Target, a bacterial transposase (possibly a single domain of it): MTQRPWSKLQREIYDLLTPTINLQIHCTRYPMRSQNGGSTDLPRYWITLDKNVIWDYPKDFIAGNAGVRNFHGETCWYPYLTDICSISDLLREYIDTPKAELLTKQFTSDKWGVVNILRAADRRIGMRRLDQLRRKTHNIAALKIIARRSE

Starting design, an 85-residue minibinder: SEQEVFDNFIDAVSLLKKNMTGREYRAFVRRWHAGGMTLDDFREVLRSALPNAGVSEEKIEKMARALAVVHERYVRDVAANQLNQ

Predicted starting complex, target first:
Amino acid sequence: MTQRPWSKLQREIYDLLTPTINLQIHCTRYPMRSQNGGSTDLPRYWITLDKNVIWDYPKDFIAGNAGVRNFHGETCWYPYLTDICSISDLLREYIDTPKAELLTKQFTSDKWGVVNILRAADRRIGMRRLDQLRRKTHNIAALKIIARRSE
Amino acid sequence: SEQEVFDNFIDAVSLLKKNMTGREYRAFVRRWHAGGMTLDDFREVLRSALPNAGVSEEKIEKMARALAVVHERYVRDVAANQLNQ
């Protein structure tokens, strides 16, 4: 997985998604600098529905604004130690999952609720199964997608 | 303070990336994602990776503590997020 470029991974995911909604998955390196001169970058991921952010990693990153939150009194500007591969590996696992197993497979590596977002947008999942997902999930981003597909 | 934790966390990650091989760094990140790393684990990682980096014992301790604080927050957020899937 770590050997596959992000743009190819995005394209393969987008081929699975319903064309009736505008869902996009983004990744960029977020630079960070300490007052002591240390610097690094860590990946940030976010998902948009019609250009609105509906899911964000790190958690609590400012929704609807791609900018970094003011760090006075808030920790959401505080990136976790994530490897770009953790989300990318999950996306690859999803792509490789046969249609028949999409709703039954347990994606144990999905710590951040990405799989149900993908399921909600997947063209291979029809309205009856989508309603089953709606009743089971607490994932707000997935619920927004399901609502959009049901319009 | 939050600024001190952030600065020491960034310093630690920066030094680990510079002083580990790619293979070693990926192994460290996998341990991080698995959870359960203790302050002693972070002390051991830093001392093993930075023996000749000119880093004082005091700075190693501050970085280890910052890594432990951030790791605890990561684990807590993962647990909370799993309840909302």

The binder's first helix lies along the target's stretch from Met32 to Asp41. Its second helix meets target Leu81 and Ser86, while its fourth helix and tail reach target Lys111, Trp112 and the loop around His138. Every structure and outcome here is computed, and none comes from a binding measurement. Each mutant is made from, and compared with, the current lead, initially the starting design. All mutations are in the binder.

Is Gln3Arg predicted to improve or worsen binding?

Result: Neither; it looks neutral. Gln3, in the first helix, rests against target Gln35. The longer arginine keeps that contact and also reaches target Trp77, without apparent benefit.

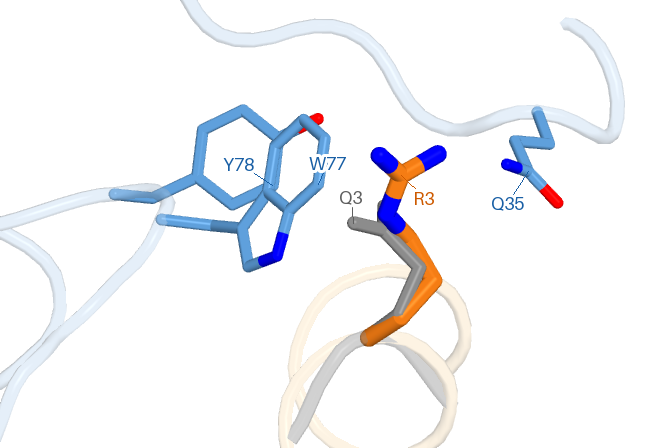
Gln3Arg near target Gln35, Trp77 and Tyr78, with the old side chain gray, the new one orange and target residues blue. In every panel, a dashed line is a polar contact in that particular model; the description keeps to bonds found in a majority of the models.

Is Asp7Leu+Lys17Tyr expected to weaken the interaction?

Result: Yes, severely, and no reliable pose emerges. In the lead's first helix, Asp7 hydrogen-bonds to the backbone of target Gln35, while Lys17 hydrogen-bonds to target Thr40 and forms a salt bridge with Asp41. Leucine's side chain cannot hydrogen-bond and tyrosine lacks the positive charge, so either could be responsible.

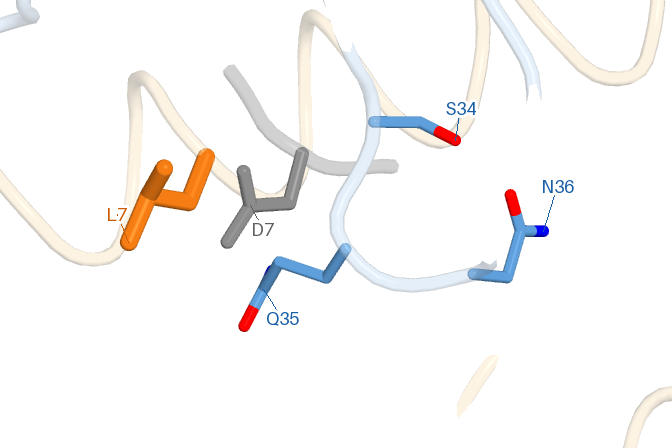
Asp7Leu with target Ser34, Gln35 and Asn36.

Does Gln3His+His33Leu gain or lose predicted affinity?

Result: Neither; it is about conserved. His3 lets go of target Gln35. In the second helix, position 33 trades packing on target Ser86 for a hydrogen bond from its own backbone to target Lys111. Neither original contact seems indispensable.

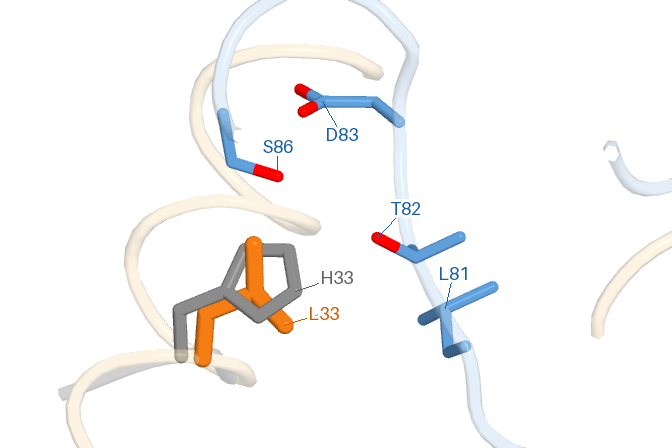
His33Leu with target Leu81, Thr82, Asp83 and Ser86.

What is the modelled effect of Asp77Tyr on binding?

Result: Neutral. This fourth-helix position leaves target Trp112 to pack against Tyr57, Pro58 and Tyr78 and hydrogen-bond to the Lys59 backbone. The pose shifts, however, and binder Asn81 loses its hold on target Lys111 and Trp112. The gains and losses may cancel.

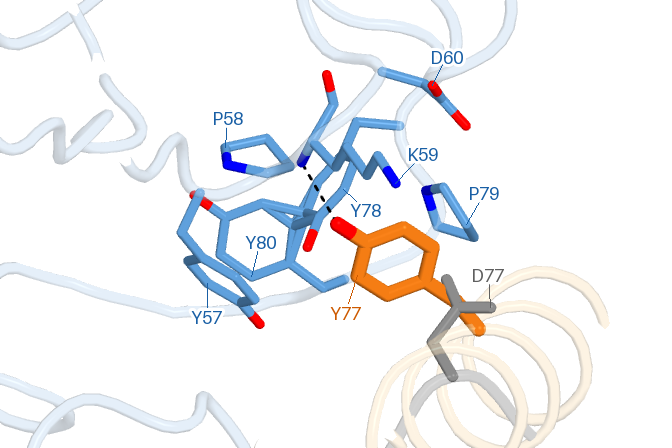
Asp77Tyr with target Tyr57, Pro58, Lys59 and Tyr78.

Would Phe6Leu+Ile10Ala be expected to bind more weakly or more strongly?

Result: Far more weakly, with no dependable pose. Both first-helix residues originally lie on target Met32, and Ile10 also covers target Arg33, Ser34, Ser39 and Thr40. Shrinking both plausibly hollows out this packing.

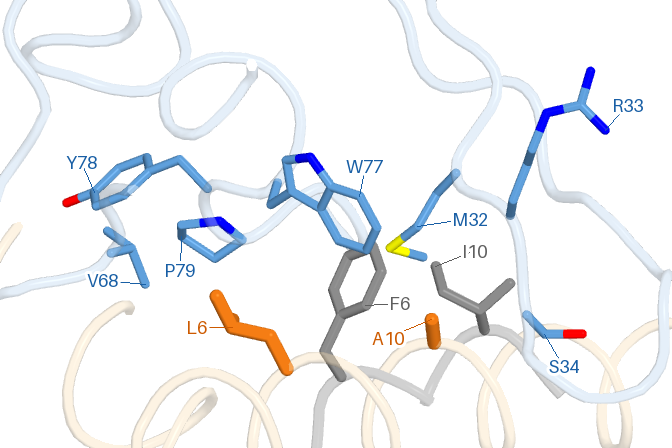
Phe6Leu+Ile10Ala with target Met32, Arg33, Ser34 and Pro79.

Up, down or flat: where does Ile10Ala+Arg73Trp send predicted binding?

Result: Sharply down, again without a trustworthy pose. Arg73, in the fourth helix, only grazes target Thr75 and Tyr78 in the lead. The recurring loss of the well-packed Ile10 is the likelier cause, though the bulky tryptophan could contribute.

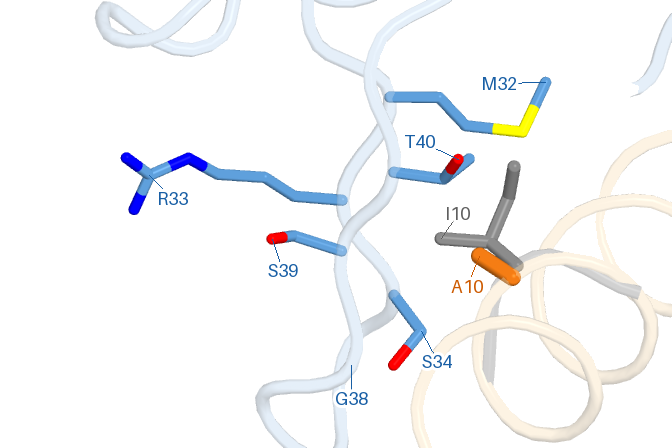
Ile10Ala with target Met32, Arg33, Ser34, Ser39 and Thr40.

Can you tell whether Val5Gln improves or worsens modelled binding?

Result: Neither, by the look of it. This first-helix position makes no lasting target contact with either side chain, which may explain the tolerance, although some backbone hydrogen bonds change elsewhere.

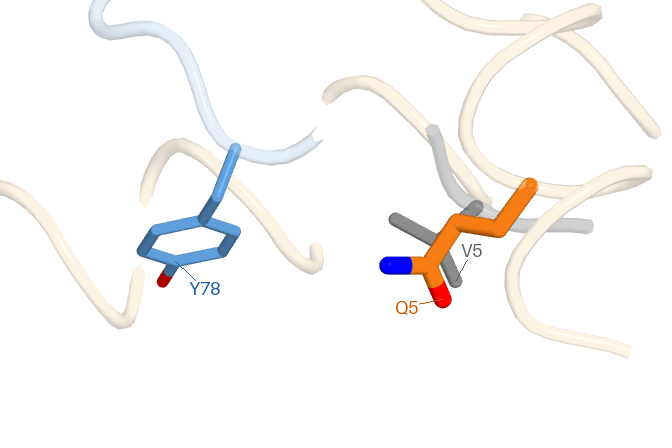
Val5Gln with target Tyr78.

Does Arg73Gln weaken the predicted interaction?

Result: No, it is essentially unaffected. Glutamine exchanges arginine's glancing contacts for packing on target Trp77, while binder Asn81 and Gln85 give up hydrogen bonds to the target backbone. A positive charge at position 73 appears optional here.

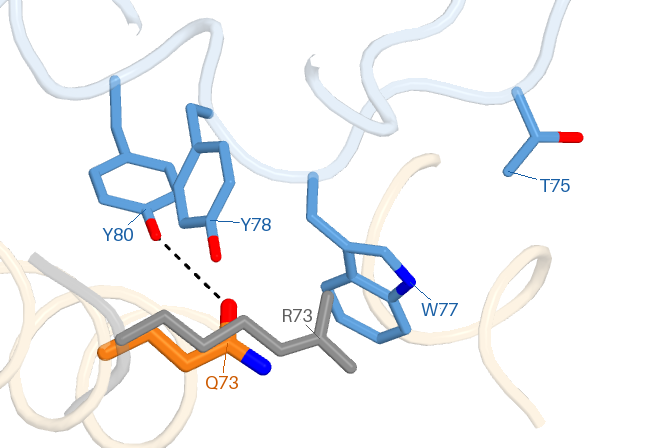
Arg73Gln with target Thr75, Trp77, Tyr78 and Tyr80.

Is Gln3Lys+Ala34Leu computed to gain or lose affinity?

Result: Neither; it holds about steady. Lys3 lies against target Gln35 as glutamine did, and Leu34, in the second helix, merely brushes target Lys111 as alanine did. Binder His33 picks up packing on target Trp112 as Asn81 loses it. The starting design is still the current lead.

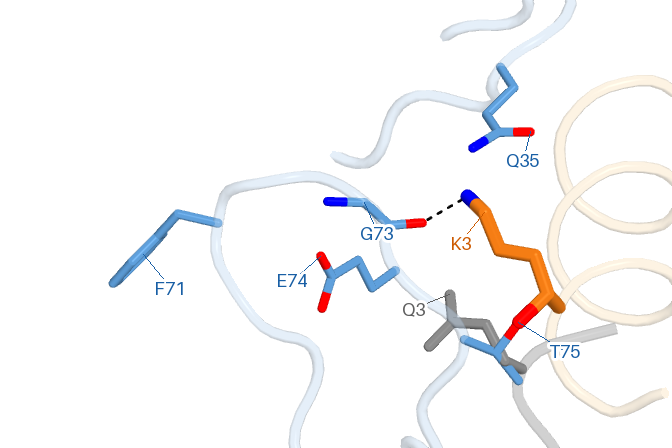
Gln3Lys with target Gln35, Phe71 and Glu74.

What, is the predicted effect of Val29Ala+His33Glu on binding?

Result: Positive. In the second helix, His33 simply leans on target Ser86, whereas Glu33 hydrogen-bonds to it and packs against target Thr82. Position 29 moves from skimming target Leu81 to skimming Thr82, and binder Asn81 loses its hydrogen bonds to the target backbone. A carboxylate is a good partner for a serine hydroxyl, which may explain the gain, but neither mutation is tested alone. This mutant becomes the current lead.

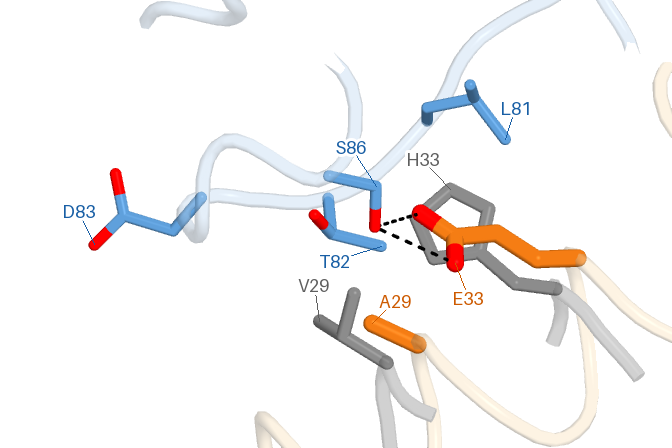
Val29Ala+His33Glu with target Leu81, Thr82, Asp83 and Ser86.

Should we expect Ala34Glu to bind more weakly or more strongly?

Result: Probably neither; roughly equal. In this lead, position 34 has no persistent target contact, and glutamate finds none, so its charge seems to matter little.

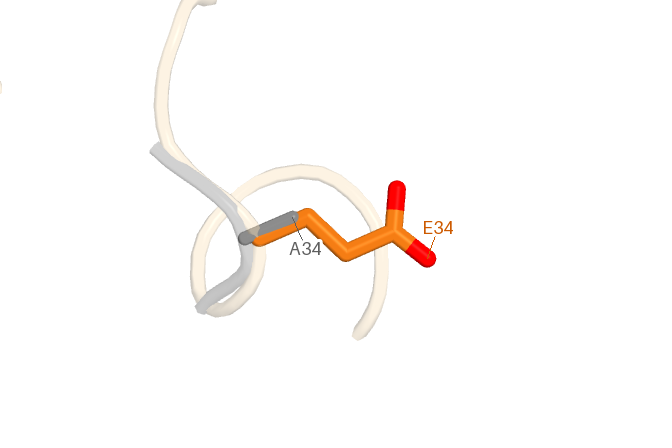
Ala34Glu, with no target residue close enough to draw.

Up, down or flat: how does Asn8Gln affect computed binding?

Result: Down. Both amides only graze target Asn36 from the first helix. Farther off, binder Val70 gains packing on target Pro79 and binder Arg73 loses it on target Tyr78. These contacts do not clearly explain the drop.

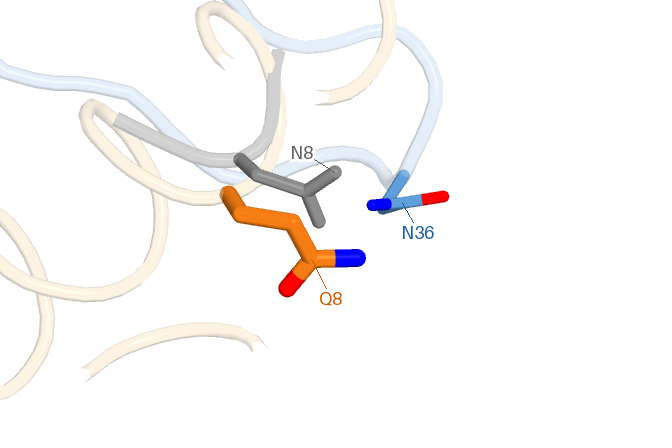
Asn8Gln with target Asn36.

Is Ile10Met+Gln82Phe predicted to improve or worsen binding?

Result: It worsens it greatly. Met10 keeps target Met32 and Thr40 and reaches Leu42, but abandons Arg33, Ser34 and Ser39. In the fourth helix, Phe82 loses glutamine's faint contact with target Lys111. Binder Lys17's salt bridge also goes. Isoleucine's branched shape may matter as well as its hydrophobicity, though the phenylalanine cannot be cleared.

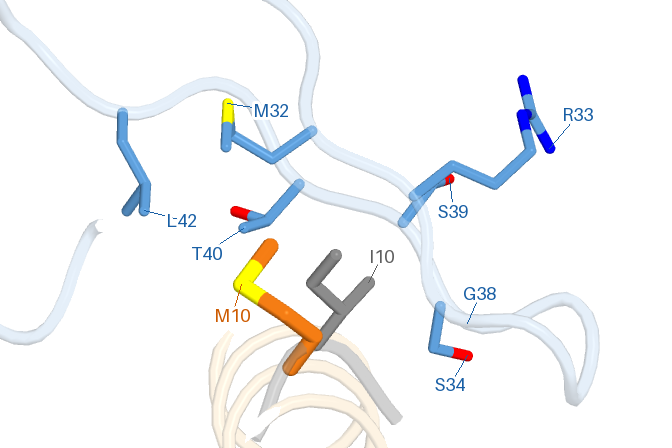
Ile10Met with target Met32, Arg33, Ser34, Thr40 and Leu42.

Is Gln3Ala+Ala29Arg modelled to weaken the interaction?

Result: Yes, it weakens it. Binder Arg29 forms a salt bridge with target Asp83, which alanine could not. But Ala3 no longer reaches target Gln35, binder Glu2 leaves target Trp77, and the bridge from binder Lys17 to target Asp41 breaks. The new charge pair seemingly fails to offset a looser first helix.

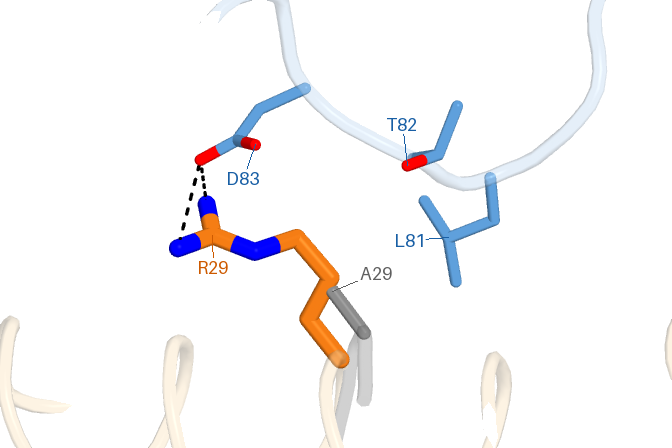
Ala29Arg with target Leu81, Thr82 and Asp83.

Does Asp7Leu+Asp77Glu gain or lose expected affinity?

Result: It loses a great deal. Leu7 still lies against target Ser34 and Gln35 but lacks aspartate's hydrogen bond, and Lys17's salt bridge disappears. Glu77 turns a light touch on target Lys59 into a hydrogen bond to its backbone. Both mutants containing Asp7Leu fare badly, suggesting that this polar spot needs a hydrogen-bonding partner, though the mutation never appears alone.

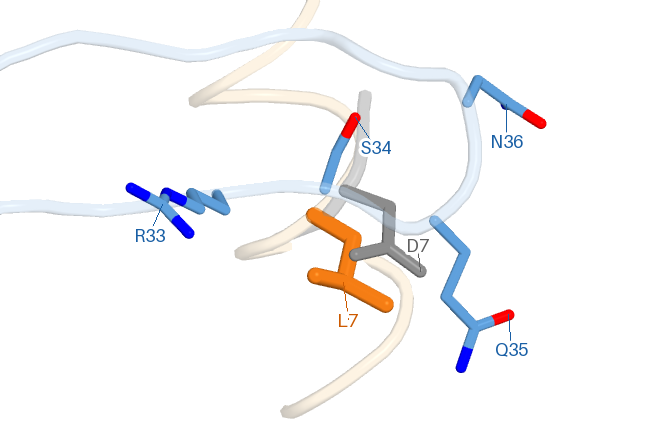
Asp7Leu with target Arg33, Ser34, Gln35 and Asn36.

What is the computed effect of Ile10Ala+Asn81His on binding?

Result: Negative, and strongly so. Ala10 scarcely reaches target Met32, Ser34 and Gly38, and Lys17 again loses its salt bridge. In the fourth helix, His81 keeps asparagine's contact with target Trp112 and adds Trp55 and Lys59. Extra packing there apparently cannot replace what isoleucine supplies.

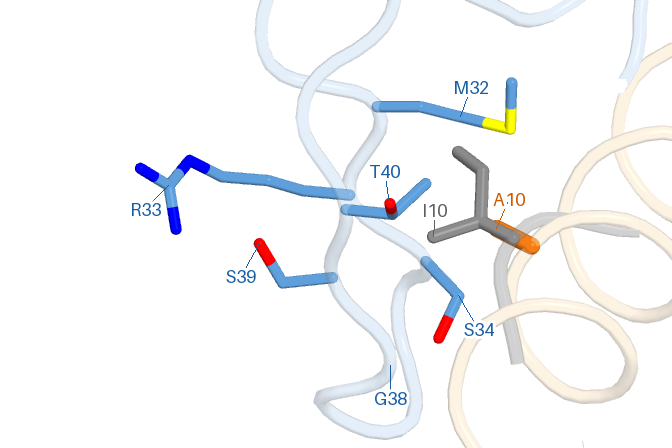
Ile10Ala with target Met32, Arg33, Ser34, Gly38 and Thr40.

Would Leu83Glu be predicted to bind more weakly or more strongly?

Result: About equally, most likely. Near the end of the fourth helix, both side chains make only marginal contact with target His138, so swapping a hydrocarbon for a charge seems to cost little.

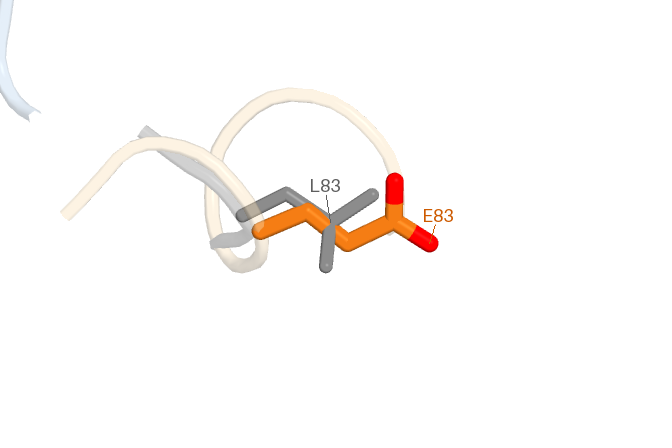
Leu83Glu, with no target residue near enough to show.

Up, down or flat: what does Trp32Thr do to modelled binding?

Result: Up. Trp32, in the second helix, packs against target Tyr80 and Leu81. Threonine gives up Tyr80 but stays on Leu81 and hydrogen-bonds to its backbone. A compact side chain with a hydroxyl seems to suit this loop better than a large ring. The mutation joins Val29Ala+His33Glu in the current lead.

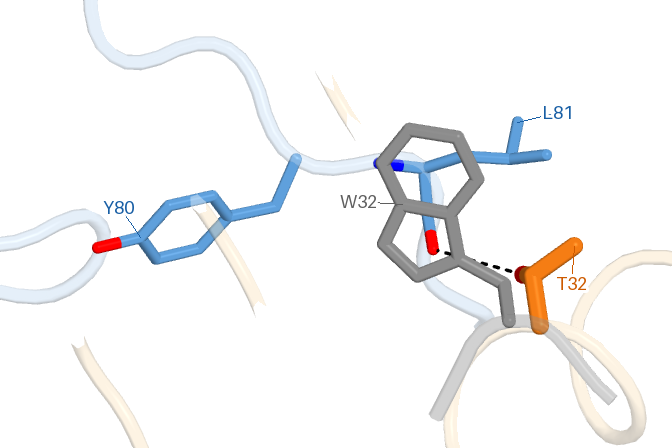
Trp32Thr with target Tyr80 and Leu81.

Can you tell whether Phe6Met+Ser48Thr improves or worsens predicted binding?

Result: It improves it. Phe6 lies on target Met32 and Pro79, while Met6 keeps only Pro79, and binder Val13 loses contact with target Leu81. Position 48, in the third helix, has no steady target contact before or after. The contacts do not explain the gain, and neither mutation can be credited separately. Both are kept.

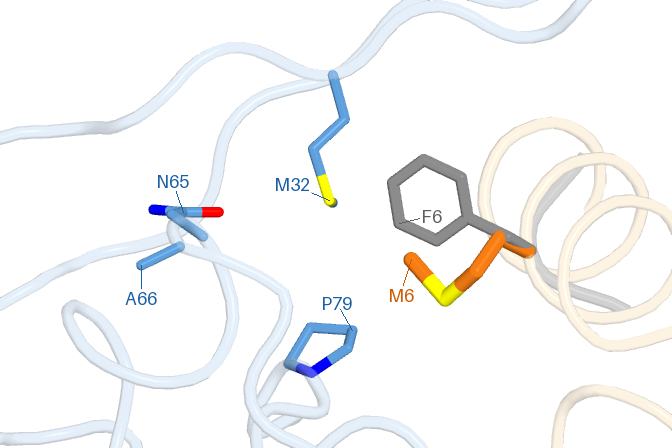
Phe6Met with target Met32, Asn65, Ala66 and Pro79.

The best design overall carries Phe6Met+Val29Ala+Trp32Thr+His33Glu+Ser48Thr. It is predicted to bind far better than the starting design, with a confidently modelled interface.

Final design: SEQEVMDNFIDAVSLLKKNMTGREYRAFARRTEAGGMTLDDFREVLRTALPNAGVSEEKIEKMARALAVVHERYVRDVAANQLNQ

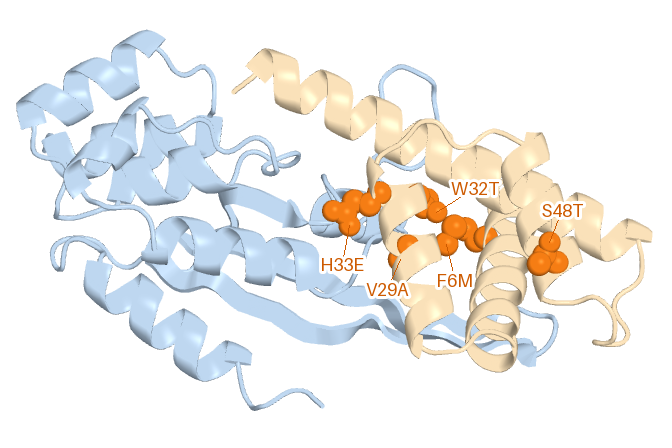
The final complex, with the target pale blue, the binder pale orange and the side chains that differ from the start as orange spheres.

The predictions favor a first helix closely fitted to the target's Met32 to Asp41 stretch. That means branched, hydrophobic Ile10 against target Met32 through Ser34, hydrogen-bonding Asp7 at target Gln35, and positive Lys17 paired with target Asp41. Binder Asp11 and Ser14 supply further hydrogen bonds, though neither is varied. Position 6 needs no ring, as methionine serves against target Pro79.

On the second helix, they favor alanine at 29, threonine at 32 and glutamate at 33, facing target Leu81 through Ser86. The fourth helix and tail complete the interface along target Tyr78 to Tyr80, Lys111, Trp112 and the His138 loop, although new contacts from positions 73 and 77 bring no evident gain. Binder positions 5, 34 and 83 tolerate the substitutions tried.

The predictions argue against replacing Ile10 with alanine or methionine, putting leucine at 7, or lengthening Asn8 to glutamine. They also disfavor adding contacts elsewhere at the first helix's expense, since every mutant that loses the salt bridge between binder Lys17 and target Asp41 is predicted to bind more weakly.